The surface this binder covers on its target, a CoA-binding domain-containing protein, is made largely of loops, with short stretches of helix alongside. It offers a mix of valines, prolines, exposed backbone and charged side chains. The binder is a 66-residue minibinder that meets it with two helices and a tail.

Target sequence: MITDLLNKQNVFAVVGVSKNPAKYGHQVYIDLKEAGYVVYAVNPTIDEVLGDRCYHSLSELPEMPDVVDTVVPPAVTERVVTECKELGIARVWMQPGSESEKAINFCVANNIKVVHDVCVMIKRRE

Starting binder: SKEAVLKANDFLGEQIRIYLDLHRKAVKAGDKASAEKYESIGMVYMDSNLALSDVDDILRGEGFNQ

The predicted pose of the binder on its target:
Amino acid sequence: MITDLLNKQNVFAVVGVSKNPAKYGHQVYIDLKEAGYVVYAVNPTIDEVLGDRCYHSLSELPEMPDVVDTVVPPAVTERVVTECKELGIARVWMQPGSESEKAINFCVANNIKVVHDVCVMIKRRE
Amino acid sequence: SKEAVLKANDFLGEQIRIYLDLHRKAVKAGDKASAEKYESIGMVYMDSNLALSDVDDILRGEGFNQ
């Protein structure tokens, strides 16, 4: 499962990217970009991060991502996975602190592959 | 105070970078015990930084709770 989500051909959307480089979501975004993935930043209140366009929602992305990586509070993650089902996104990675049992159960019930309780920045380097 | 919360959350985020670097170095050195320790500590900082994310976002006027 982790190997499938980390396939180098996968397009990522990181939900919860901030302009503040100290925030976890900013660090995840940059790490995946530097690893060579195609990565989109999603945050409803900003238009740009590090000279790259930031999208306000998953539905606004120029292509559907293969993996949605959440770096948002659990209640927001619950809304994000509902959107993933609606858009046909089949892979979700919930970063440490972003998990919700409700969101995880929703993914399982809807055949969305879900990785949780582990950091993508750590696991991609294994 | 608001400023203290923002500084605390910035500090937590900086620790994420530090412990990821320590983890990477420990893996490269073959030091499995240190690598596991640094991963565990790093994830506590990730969890903590994210837990304050709503407050940090509100105070900065950003994010999903504007």

All structures and outcomes here are computed predictions, untested by experiment. Each mutant is built on and compared with the reference, the best design so far, beginning with the starting binder. Substitutions are always in the binder.

## Leu50Met

If you try Leu50Met, what do you anticipate for binding?

Prediction: Essentially no change. Leu50, on the binder's second helix, nestles among the target's Tyr24, Val71, Val72, Pro73, Gly97 and Ser98. Methionine reaches the same residues, suggesting that a flexible hydrophobic chain of similar size fits equally well. The reference keeps leucine.

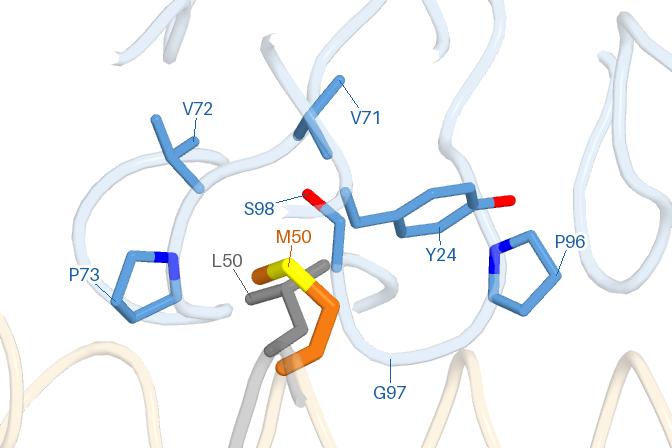
Leu50Met amid target Tyr24, Val71 and Pro73, with the old side chain gray, the new one orange and target residues blue. Only one of the repeated predictions is pictured each time, with dashes for its possible hydrogen bonds; the description keeps to bonds found in a majority of the models.

## Asp47Lys + Phe64Trp

What verdict would you give Asp47Lys + Phe64Trp?

Prediction: Neutral; binding is flat. On the second helix, Lys47 adds target Pro96 to aspartate's contact with Gly97. In the tail, Trp64 covers the same largely hydrophobic patch as phenylalanine, while binder Leu50 loses target Tyr24. Gains and losses may offset each other, and the pair is set aside.

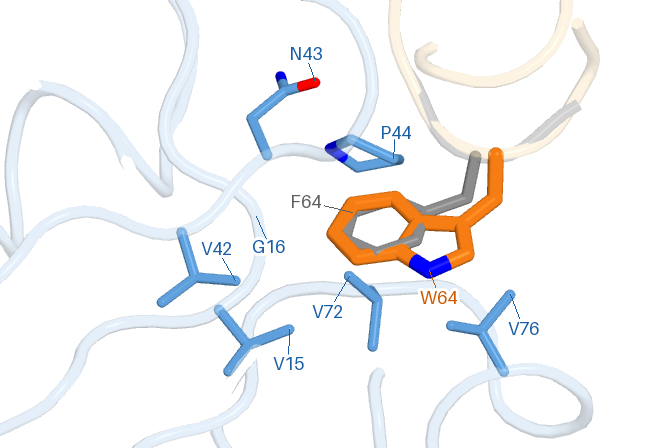
Phe64Trp beside target Val15, Pro44, Val72 and Val76.

## Ile16Thr + Leu20Trp

Should Ile16Thr + Leu20Trp be avoided?

Prediction: Yes, modelled binding drops. Both positions lie on the first helix. Ile16 rests against target Tyr24 and Gln27, whereas the smaller, polar threonine only grazes Gln27. Trp20 keeps leucine's contacts with target Met121 and Ile122 and adds Arg125. Lost packing at position 16 is a plausible cause, though neither substitution is tested alone.

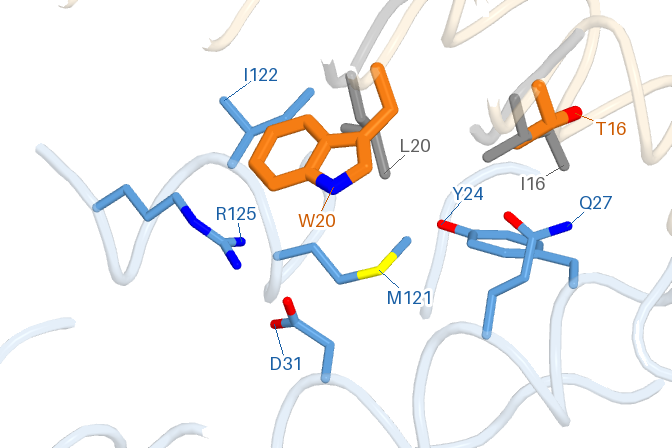
Ile16Thr + Leu20Trp with target Tyr24, Gln27, Met121, Ile122 and Arg125.

## Phe64Trp

Does Phe64Trp alone improve complementarity with the target?

Prediction: No, binding is about the same. The larger ring trades target Gly16 for Val42 and retains Val15, Asn43, Pro44, Val72 and Val76. Binder Leu50 again loses target Tyr24. Phenylalanine seems large enough for this patch, and it stays.

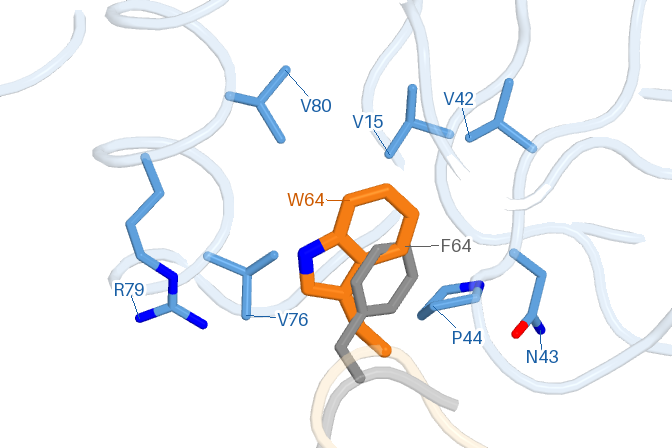
Phe64Trp among target Val15, Val42, Pro44 and Val76.

## Leu50Trp + Asp54Val

What's the binding outcome of Leu50Trp + Asp54Val?

Prediction: A reduction. Trp50 gains a hydrogen bond to the backbone of target Val71 but loses Ser98. One turn along, Val54 gives up aspartate's contact with target Pro73. The binder's first helix also loses contacts with target Pro21, Ala22 and Tyr24, so the bulky ring may be disturbing how the binder sits.

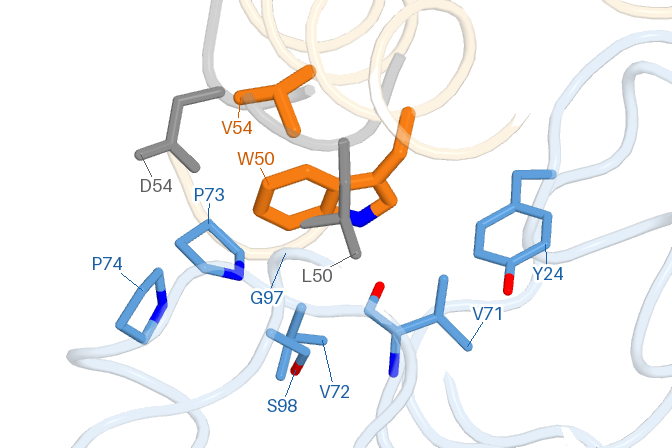
Leu50Trp + Asp54Val near target Tyr24, Val71, Pro73 and Ser98.

## Glu39His + Phe64Tyr

What would you expect from Glu39His + Phe64Tyr?

Prediction: Essentially no change in binding. His39, on the second helix, still touches target Ile122 and removes a negative charge near target Glu126. Tyr64 holds the patch's valines and proline but loses target Gly16 and Asn43. The effects may be small or may cancel, and neither substitution is kept.

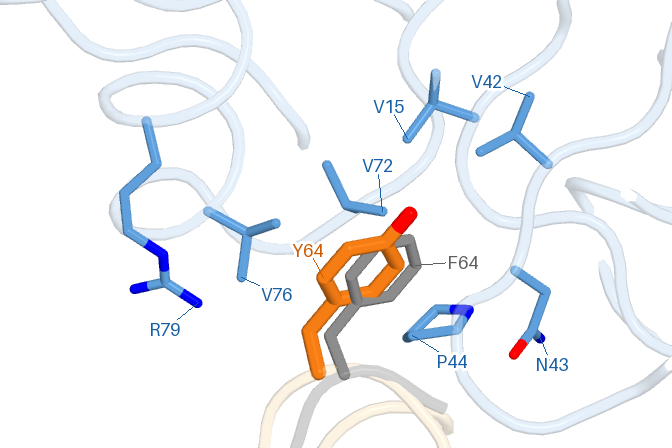
Phe64Tyr with target Val15, Pro44, Val72 and Val76.

## Asp47Lys

How would you judge Asp47Lys on its own?

Prediction: Favourable; binding goes up. Aspartate touches only target Gly97, while lysine's longer chain lies against Pro96 too. The positive charge may also suit nearby target Glu99, although no salt bridge appears. This mutant becomes the reference, and Lys47 is carried forward.

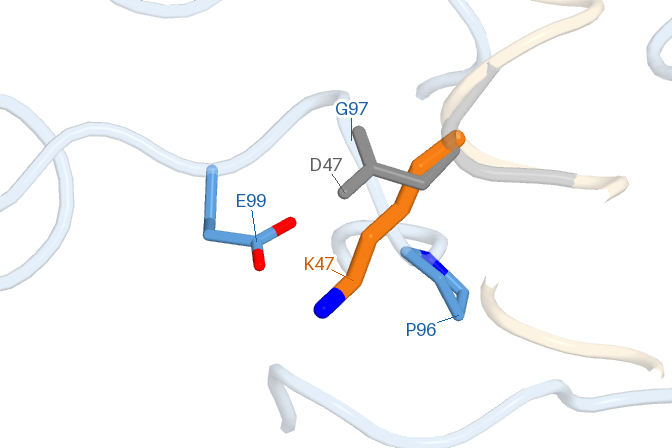
Asp47Lys beside target Pro96, Gly97 and Glu99.

## Asn49Trp

Is Asn49Trp one to avoid?

Prediction: Yes, computed binding falls. From the second helix, Asn49 hydrogen-bonds to the backbone of target Ala22 and Tyr24. Tryptophan leans on target Lys23 and Tyr24 but makes neither bond. Contacts are both gained and lost elsewhere, but the likeliest reading is that exposed backbone needs a compact polar partner.

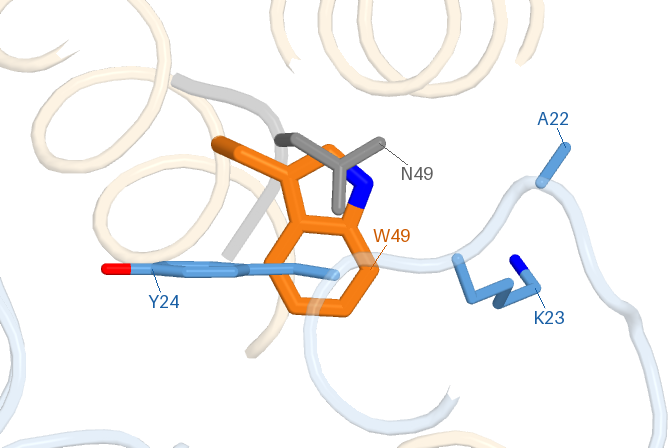
Asn49Trp next to target Ala22, Lys23 and Tyr24.

## Met46Gln + Phe64Trp

Does Met46Gln + Phe64Trp make a better fit with the target?

Prediction: No, binding worsens. Met46, on the second helix, lies against target Tyr24, Pro96 and Cys119. Glutamine gains a hydrogen bond to Tyr24 but loses Pro96, while Trp64 keeps phenylalanine's contacts. A polar amide may suit this hydrophobic spot poorly. Trp64 could also contribute, since pairing it with Lys47 earlier only matches the starting binder.

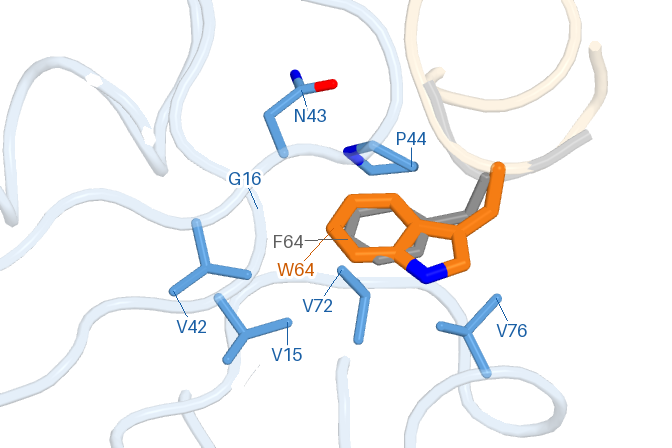
Phe64Trp with target Val15, Gly16, Asn43 and Pro44.

## Leu50Trp + Asp54Leu

What happens to binding with Leu50Trp + Asp54Leu?

Prediction: It weakens. Trp50 again bonds to the backbone of target Val71 and loses Ser98, but Leu54 preserves the contact with Pro73. Binder Met46 and Lys47 lose target Pro96 and Gly97, respectively. Both Trp50 mutants decline, which points to crowding, though each also alters position 54.

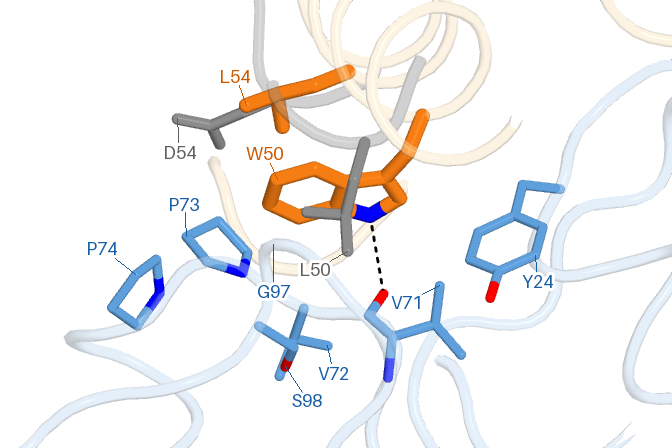
Leu50Trp + Asp54Leu among target Val71, Pro73, Gly97 and Ser98.

## Met43Leu

If you put Met43Leu into the binder, what would you anticipate?

Prediction: Binding stays about level. Either side chain reaches from the second helix to target Pro96, so a medium-sized hydrophobic residue appears sufficient here. The reference retains methionine.

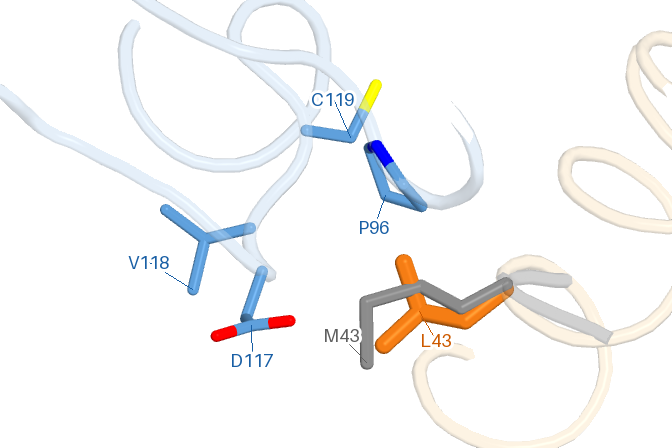
Met43Leu near target Pro96, Val118 and Cys119.

## Ser1Asp + Phe64Trp

What's your verdict on Ser1Asp + Phe64Trp?

Prediction: Unfavourable; binding goes down. Neither serine nor aspartate at the binder's N-terminus makes lasting contact with the target. Trp64 now leaves the patch that phenylalanine occupies, and binder Asn49 loses its bond to target Ala22. These losses could explain the decline, but the contacts don't reveal why tryptophan lets go here and holds on in other mutants.

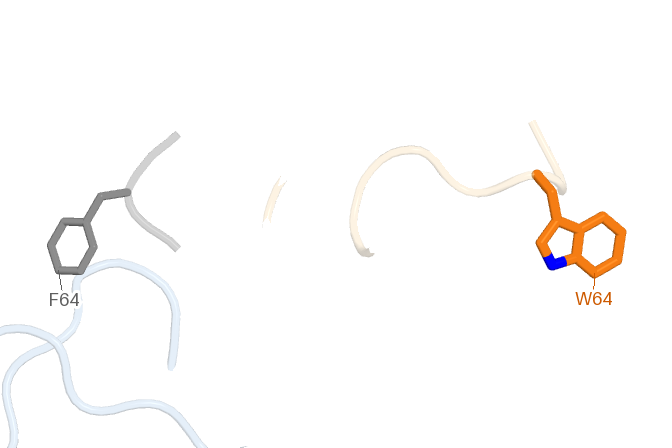
Phe64Trp with the old binder laid onto the new pose and no target residue close enough to draw.

## Asn49Ile

Should you steer clear of Asn49Ile?

Prediction: Yes, binding is expected to drop. Isoleucine touches target Tyr24, but its side chain cannot replace asparagine's hydrogen bonds to the Ala22 and Tyr24 backbone. With both isoleucine and tryptophan faring worse, the missing bonds look a better explanation than size alone.

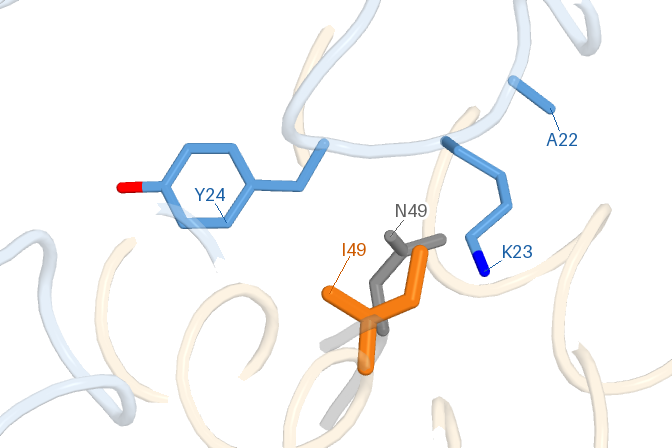
Asn49Ile beside target Ala22, Lys23 and Tyr24.

## Ile16Thr + Lys47Leu

Does Ile16Thr + Lys47Leu improve complementarity at the interface?

Prediction: No, binding is far worse. Thr16 again loses target Tyr24 and only brushes Gln27, while Leu47 scarcely reaches lysine's partners, target Pro96 and Gly97. The salt bridge from binder Glu39 to target Lys123 also disappears. Loosening both helices at once may explain the large decline, though each substitution's share is unknown.

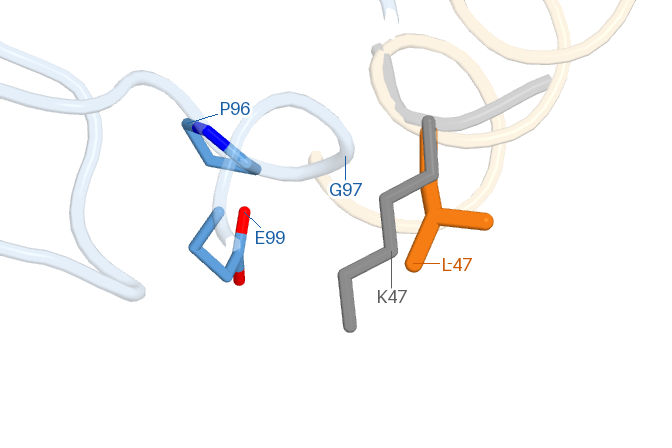
Lys47Leu with target Pro96, Gly97 and Glu99.

## Ser53Gln

How does binding respond to Ser53Gln?

Prediction: It declines. Ser53, on the second helix, sits against target Lys23. The longer glutamine instead reaches target Pro73 and hydrogen-bonds to the Val71 backbone. Meanwhile, binder Glu39 loses its salt bridge to target Lys123, and binder Asn49 its bond to target Ala22. The new bond apparently doesn't repay those losses.

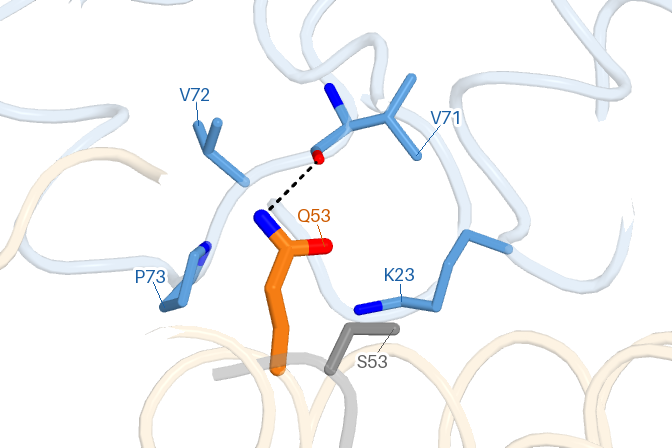
Ser53Gln near target Lys23, Val71 and Pro73.

## Arg24Glu + Asp56Asn

What outcome would you anticipate for Arg24Glu + Asp56Asn?

Prediction: A large improvement in binding. Arg24, on the binder's first helix, has no stable partner on the target, whereas glutamate forms a salt bridge with target Arg125. On the second helix, Asn56 gives up aspartate's salt bridge to target Lys23, which now hydrogen-bonds to binder Asn9. The charge reversal is the likelier source of the gain, though this mutant doesn't isolate it. Both substitutions enter the reference.

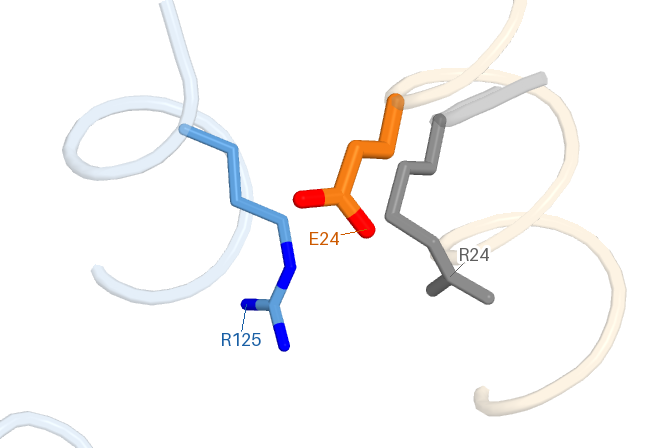
Arg24Glu beside target Arg125.

## Asn9Leu

What verdict does Asn9Leu earn?

Prediction: Neutral; binding holds steady. On the first helix, leucine loses asparagine's hydrogen bond to target Lys23 and only skims Ala22 and Lys23. Backbone hydrogen bonds from binder Asn49 and Leu52 to that lysine also go. Binder Ser53 and Asp54 regain target Lys23 and Pro73, respectively, perhaps compensating. The reference is unchanged.

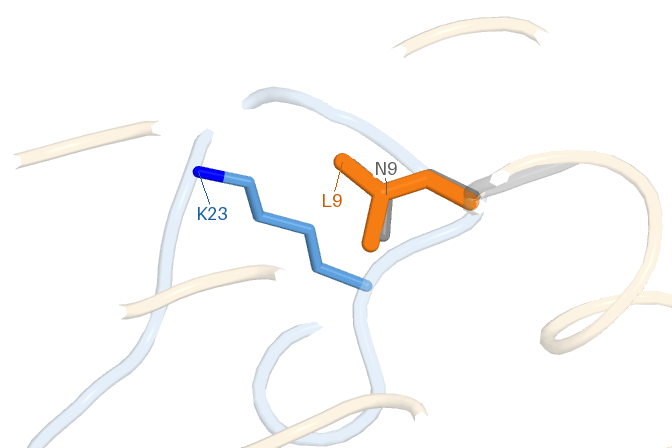
Asn9Leu next to target Lys23.

## Asn9Leu + Asn56Asp

Should Asn9Leu + Asn56Asp be avoided?

Prediction: No, it boosts modelled binding. Restoring Asp56 recovers the salt bridge with target Lys23, and Leu9 rests against that lysine in place of asparagine's hydrogen bond. The backbone of binder Gly63 also regains its bond to target Thr45. Since Asn9Leu alone is neutral, the aspartate appears to make the difference, at least alongside Leu9. Both are kept.

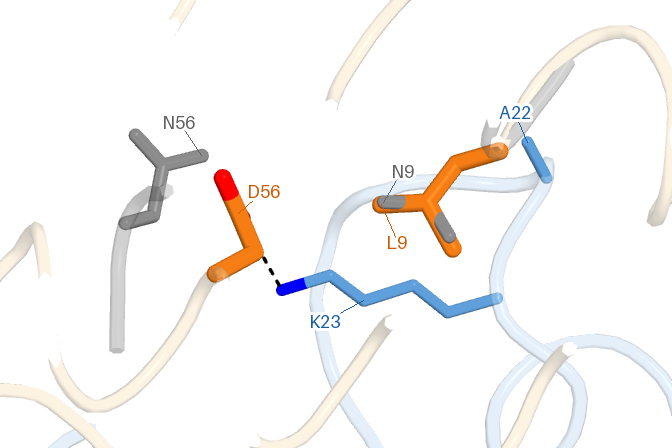
Asn9Leu + Asn56Asp with target Ala22 and Lys23.

## What this target wants

The best design overall carries Asn9Leu + Arg24Glu + Asp47Lys and is predicted to bind far better than the starting binder.

Final binder: SKEAVLKALDFLGEQIRIYLDLHEKAVKAGDKASAEKYESIGMVYMKSNLALSDVDDILRGEGFNQ

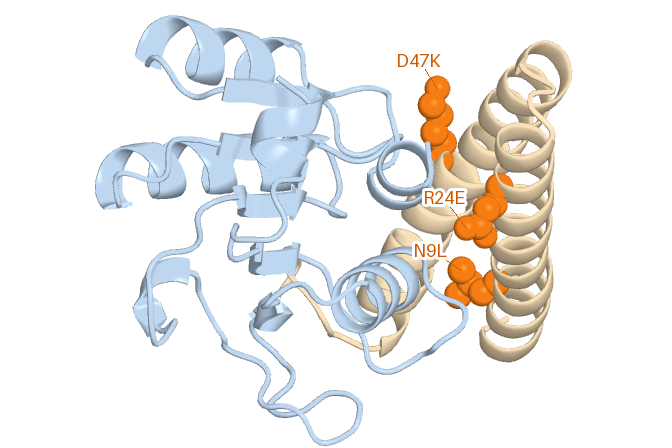
The final complex, with the target pale blue, the binder pale orange and side chains that differ from the start shown as orange spheres.

The predictions favour a hydrophobic centre, with binder Ile16, Met46 and Leu50 gathered around target Tyr24, and binder Leu20 against target Met121 and Ile122. Leucine and methionine both suit binder positions 43 and 50. In the tail, Phe64 covers the target's valine-rich patch, and larger aromatics bring no predicted gain.

Around that centre, the models favour matched polar partners: binder Glu24 for target Arg125, binder Asp56 and Asp57 for target Lys23, and binder Asn49 for the backbone of target Ala22 and Tyr24. Lysine is preferred at binder position 47, along target Pro96 and Gly97, and a small serine at 53.

The predictions argue against hydrophobic replacements for Asn49 and against glutamine at 53. They also caution against Thr16, Trp20, Gln46, Leu47 and Trp50 in the binder, though that evidence comes only from paired substitutions. On this surface, a new hydrogen bond is not expected to help if it costs the contacts already in place.